# Editing a minibinder against a GNAT family acetyltransferase

The target is a GNAT family acetyltransferase from Rossellomorea.

Target sequence: MAIRTPRPTDRAALHGFFRLVIEDTYRKEGIAHLVDDMEEEIRYKKSLLQRQGEERFFLLAERGAQIIATIEYGPASELIVDLTSGAYRGIPEVGTVFVHPDHQRIGVGTLMVNAMLLILLGRGVETFCLDSGYARAQTVWKKRFGEPDHRFIDHWGEGMNHLIWKRSVRSQIVF

Starting binder: MEEFYEFLKENLPEKDYKKLVKIFKRLEKDPKGRKAAENFEKLLKAMEPEHNEEPFKGLFKILESKFPKEVEEVLKE

Every structure and outcome here is a computed prediction, not a measurement.

## 1. Mutant E50R/K61R

Problem: Binder Glu50 touches target Arg4 and hydrogen-bonds to Thr5; binder Lys61 hydrogen-bonds to target Leu121 and Arg170. What do two arginines do?

Solution: They are predicted to be neutral, so the starting design stays. Arg50 loses its contacts, while Arg61 adds a hydrogen bond to the target's Gly122 backbone. Loss and gain may cancel.

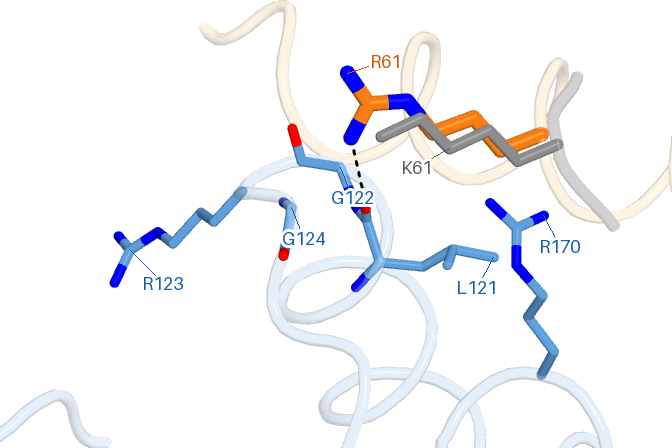
K61R beside target Leu121, Gly122 and Arg170, with the old side chain gray, the new one orange and target residues blue. Only one of the repeated predictions is pictured each time, with dashes for its possible hydrogen bonds; some don't hold up in repeat predictions, and the text doesn't count them.

## 2. Mutant E41Q/S65K

Problem: Binder Glu41 has no lasting target contact, and Ser65 grazes target Arg170. Do these peripheral positions matter?

Solution: The modelled interaction gets weaker, and both edits are dropped. Neither new residue engages the target, and binder Lys61 loses its backbone hydrogen bond to Arg170. Lys65 may repel that arginine.

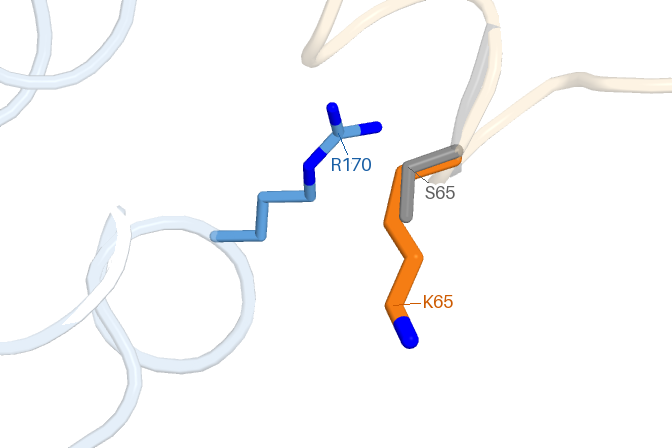
S65K beside target Arg170.

## 3. Mutant P49R/G58A

Problem: Binder loop residue Pro49 brushes target Ala2; Gly58, in binder helix 4, skims target Leu118, Leu121 and Gly122. How do larger residues fare?

Solution: The pair is predicted to be strongly deleterious and is discarded. Arg49 still only brushes Ala2, while Ala58 presses against Leu118 and Leu121. Even a methyl group may crowd the helices here.

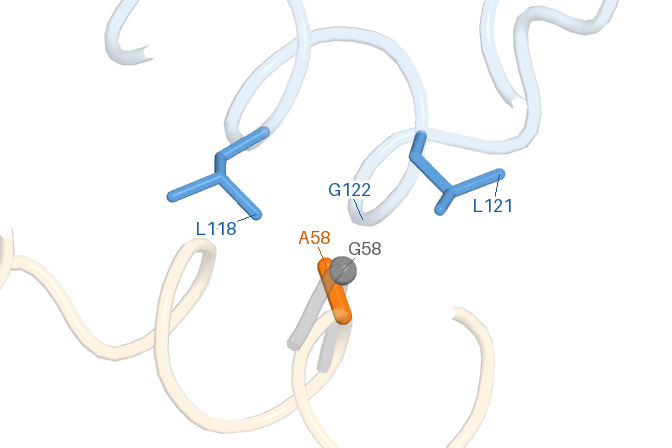
G58A with target Leu118, Leu121 and Gly122.

## 4. Mutant L59K/K61M

Problem: Binder Leu59 lightly touches target Leu118, and binder Lys61 hydrogen-bonds to target Leu121 and Arg170. What follows from moving the positive charge?

Solution: The modelled interaction gets much weaker, so neither edit stays. The binder cannot be placed reliably. A charge near hydrophobic Leu118, or loss of Lys61's side-chain hydrogen bond, could be responsible.

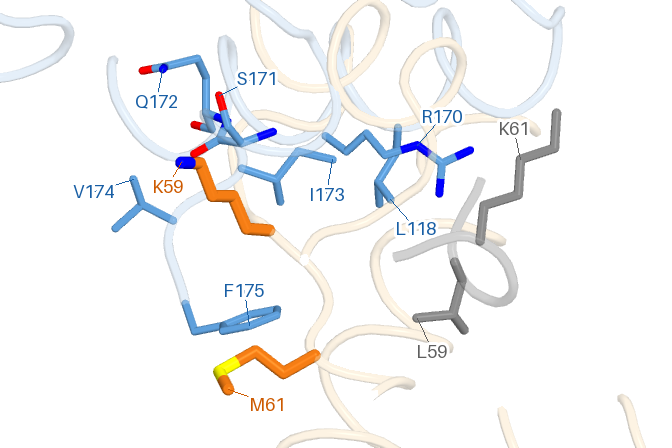
L59K/K61M overlaid on the earlier design's pose, with target Leu118, Arg170, Ile173 and Phe175.

## 5. Mutant G58Y/I62Q

Problem: Binder Gly58 skims the target helix around Leu121, and binder Ile62 rests on target Arg170 and Ile173. What do a ring and an amide change?

Solution: The edits are predicted to be highly deleterious and are set aside. No dependable binding arrangement emerges. Tyrosine may not fit at 58, and glutamine may sacrifice hydrophobic contact at 62.

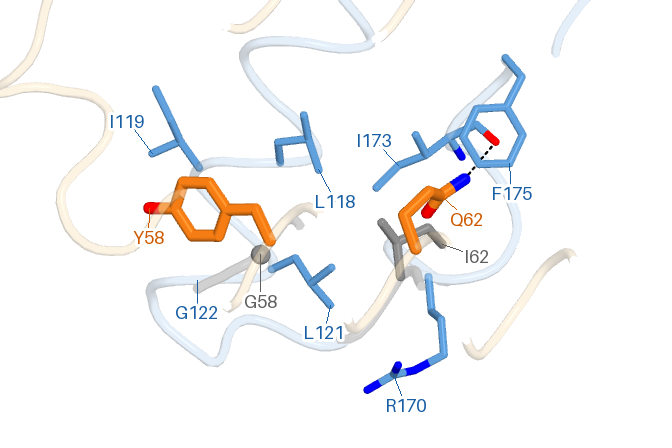
G58Y/I62Q with target Leu118, Leu121, Arg170 and Ile173.

## 6. Mutant E50K/G58E

Problem: Binder Glu50 contacts target Arg4 and Thr5, while binder Gly58 faces target Leu118, Leu121 and Gly122. How does rearranging charge play out?

Solution: Predicted binding is far weaker, and the starting design stays. The binder's placement is uncertain. All three Gly58 replacements accompany large losses, suggesting limited room, although none is tested alone.

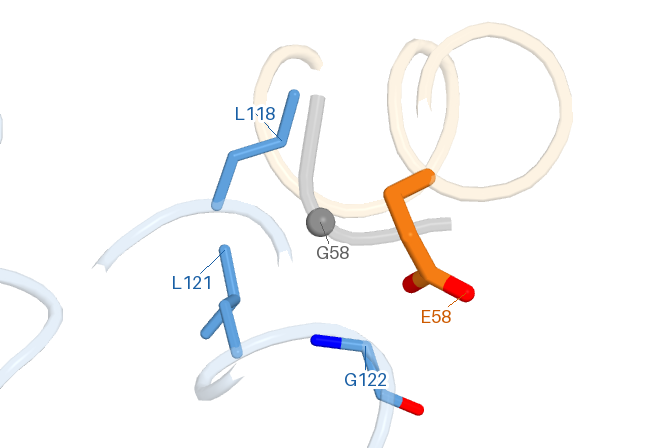
G58E with target Leu118, Leu121 and Gly122.

## 7. Mutant M47W/E50W

Problem: In the binder's loop, Met47 lies against target Ile3, Ala115 and Ile119, and Glu50 against target Arg4 and Thr5. What happens with two tryptophans?

Solution: This mutant is predicted to be strongly deleterious and is dropped. Trp47 trades Ile3 for target Leu59, and Trp50 only grazes Arg4. Binder Glu54 and Pro55 lose packing, so the bulk may displace helix 4.

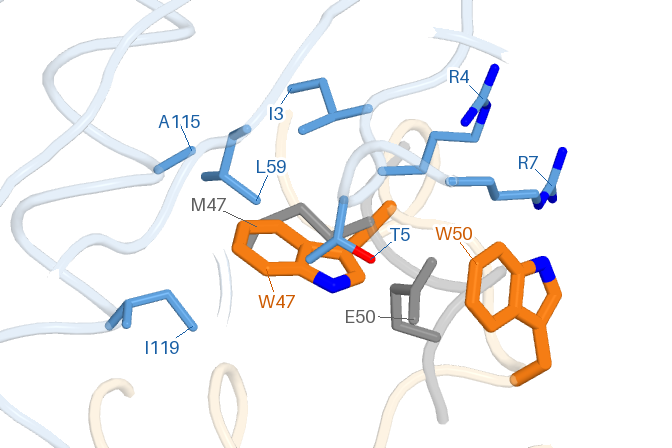
M47W/E50W with target Ile3, Arg4, Leu59, Ala115 and Ile119.

## 8. Mutant N39S/E54D

Problem: Binder Asn39, in helix 3, touches target Phe175; binder Glu54, in helix 4, forms a salt bridge with target Arg123. What does shortening both do?

Solution: The modelled interaction gets stronger, making this the best design so far. Both contacts survive, Asp54 adds target Ile119, and binder Glu48 gains a salt bridge with target Arg7. Shorter side chains may allow a closer fit, though neither edit can be credited alone.

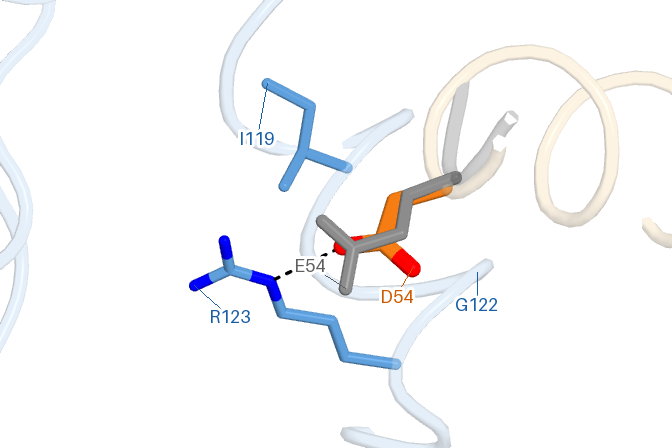
E54D with target Ile119 and Arg123.

## 9. Mutant A36Y/M47H

Problem: Binder Ala36 meets target Phe175, and binder Met47 now contacts target Ala115 and Ile119. How do rings fare here?

Solution: They are predicted to be very deleterious and are not kept. The complex has no reliable arrangement. Tyr36 may crowd Phe175, or position 47 may suit flexible methionine better than either ring tried.

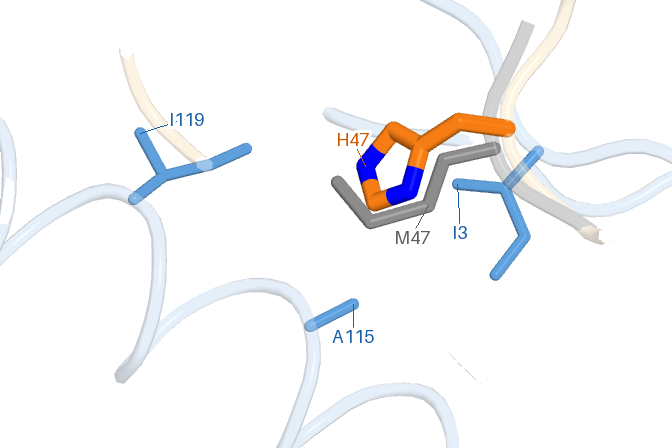
M47H with target Ile3, Ala115 and Ile119.

## 10. Mutant P55L/I62Y

Problem: In binder helix 4, Pro55 touches target Ile119, and Ile62 touches target Leu121, Arg170 and Ile173. What does added bulk do?

Solution: The pair is predicted to be beneficial and is carried forward. Leu55 spans target Leu118 and Ile119, while Tyr62 lies against target Ile173 and Phe175. This hydrophobic packing may outweigh losses elsewhere, including binder Met47's contacts with target Ala115 and Ile119.

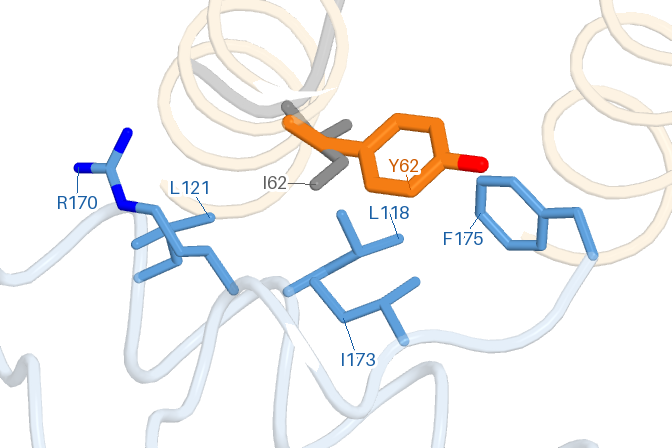
I62Y with target Leu121, Arg170, Ile173 and Phe175.

## 11. Mutant H51D/L59V

Problem: Binder His51 hydrogen-bonds to target Thr5 and touches Phe57 and Ile119; binder Leu59 grazes target Leu118 and Phe175. What do smaller replacements bring?

Solution: The modelled interaction weakens, and the mutant is discarded. Val59 settles against Leu118, but Asp51 keeps only a faint contact with Thr5. Losing the histidine's contacts is a plausible cause.

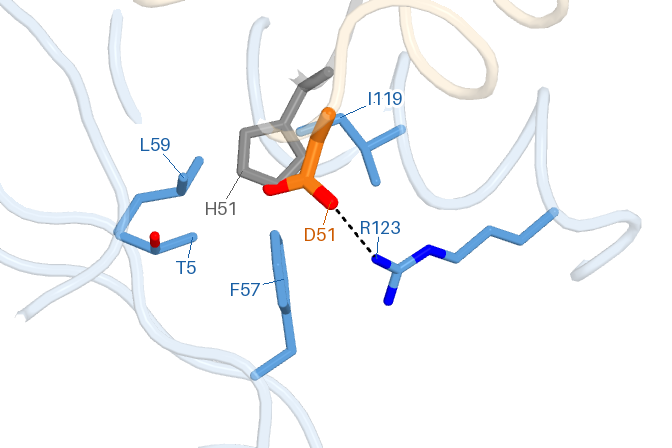
H51D with target Thr5, Phe57 and Ile119.

## 12. Mutant F40L/L59V

Problem: Binder Phe40, in helix 3, rests on target Leu118, which binder Leu59 only brushes. How does L59V fare with this partner?

Solution: The combination is predicted to be beneficial and becomes the best design so far. Val59 contacts Leu118, Leu40 meets target Phe175, and binder Leu43 gains both. The hydrophobic cluster may fit better, though neither edit is isolated.

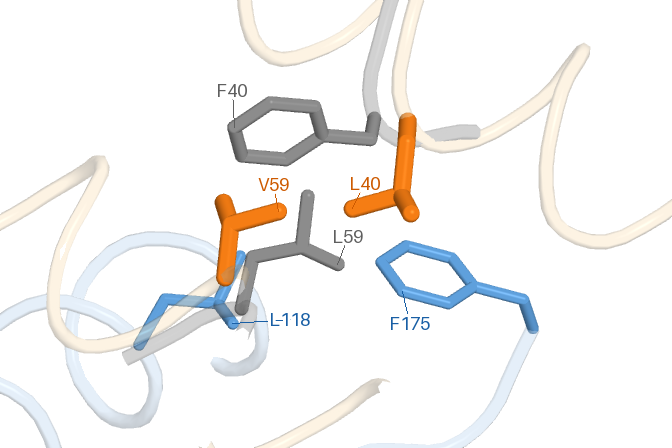
F40L/L59V with target Leu118 and Phe175.

## 13. Mutant A46I/Y62K

Problem: Binder Ala46 shares a backbone hydrogen bond with target Ile3; binder Tyr62 covers target Leu118, Ile173 and Phe175. What do isoleucine and lysine change?

Solution: Predicted binding gets weaker, so neither stays. Ile46 adds target Met1 and Leu111, and Lys62 hydrogen-bonds to the target backbone at Arg170 and Ile173. However, binder Leu43 loses target Asn114, Leu118 and Phe175. The new bonds may not repay the lost packing.

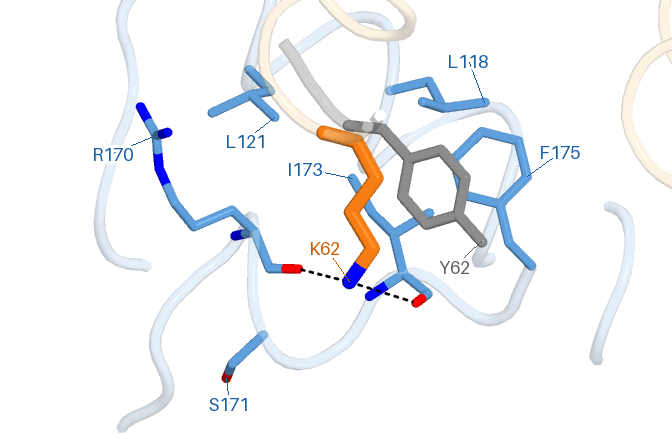
Y62K with target Leu118, Arg170, Ile173 and Phe175.

## 14. Mutant P49I/H51D

Problem: Binder Pro49 makes no consistent contact, while His51 touches target Thr5 and Phe57. What comes of editing both loop positions?

Solution: The predicted effect is neutral, and neither edit is adopted. Ile49 reaches target Arg4, Asp51 disengages, and binder Glu48 loses its salt bridge. New packing may compensate, or His51 may matter less now that it no longer touches target Ile119.

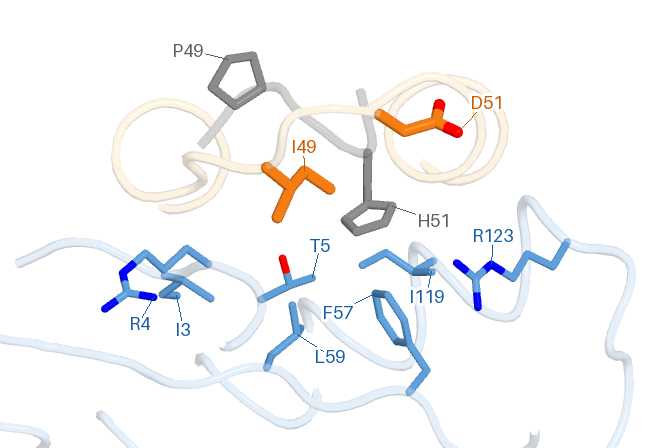
P49I/H51D with target Arg4, Thr5 and Phe57.

## 15. Mutant A46L/P49I

Problem: Binder Ala46 sits against target Ile3, and binder Pro49 has no regular partner. What does more hydrophobic surface do?

Solution: The modelled interaction stays about level, leaving the best design so far unchanged. Leu46 adds target Met1 and Ile49 adds target Arg4, but binder Glu50 loses its hydrogen bonds to target Thr5, perhaps offsetting those gains.

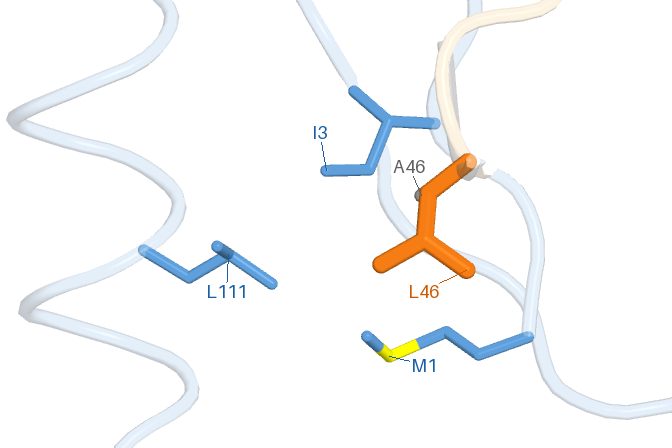
A46L with target Met1, Ile3 and Leu111.

## 16. Mutant K45M/A46L

Problem: Binder Lys45 has no lasting target contact, while Ala46 hydrogen-bonds to target Ile3. What happens when both become more hydrophobic?

Solution: The edits are predicted to be neutral and are not retained. Met45 stays unengaged; Leu46 keeps the backbone bond and adds target Met1, a contact that apparently contributes little.

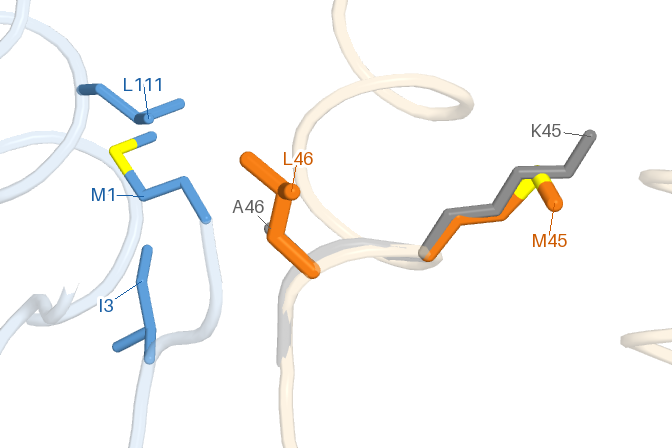
K45M/A46L with target Met1, Ile3 and Leu111.

## The overall best design

Mutant 12 is the overall best. It carries N39S/F40L/E54D/P55L/L59V/I62Y, has a confidently modelled interface, and is predicted to interact far more strongly than the starting design.

Final binder: MEEFYEFLKENLPEKDYKKLVKIFKRLEKDPKGRKAAESLEKLLKAMEPEHNEDLFKGVFKYLESKFPKEVEEVLKE

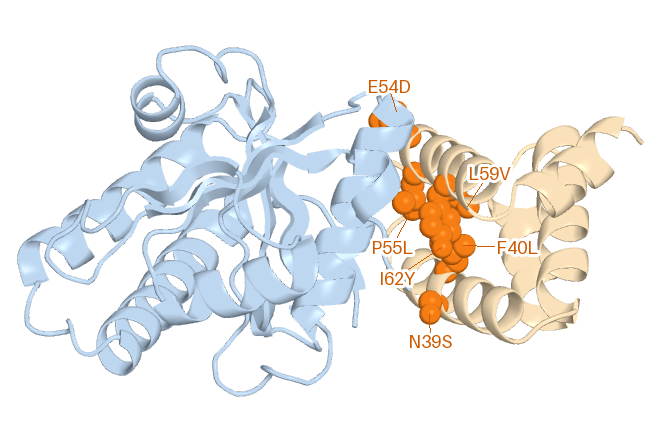
The final complex, with the target pale blue, the binder pale orange and side chains that differ from the start as orange spheres.

## What this target wants

The predictions favor hydrophobic coverage of the target helix from Leu111 to Ile119, and of target Ile173 and Phe175. The binder supplies this with leucines at 40, 43 and 55, valine at 59 and tyrosine at 62, alongside a small serine at 39.

Polar contacts border this patch in the favored design: binder Asp54 and Glu48 pair with target Arg123 and Arg7, respectively, and binder Lys61 hydrogen-bonds to the backbone of target Leu121. The binder backbone at 46 and 48 bonds to target Ile3, and enlarging side chain 46 shows no predicted benefit.

Because every edit comes paired, advice on single positions remains an inference. On the binder, the predictions favor keeping Gly58 and a flexible Met47, and avoiding rings at 47, lysine at 59 or 65, and glutamine or lysine at 62.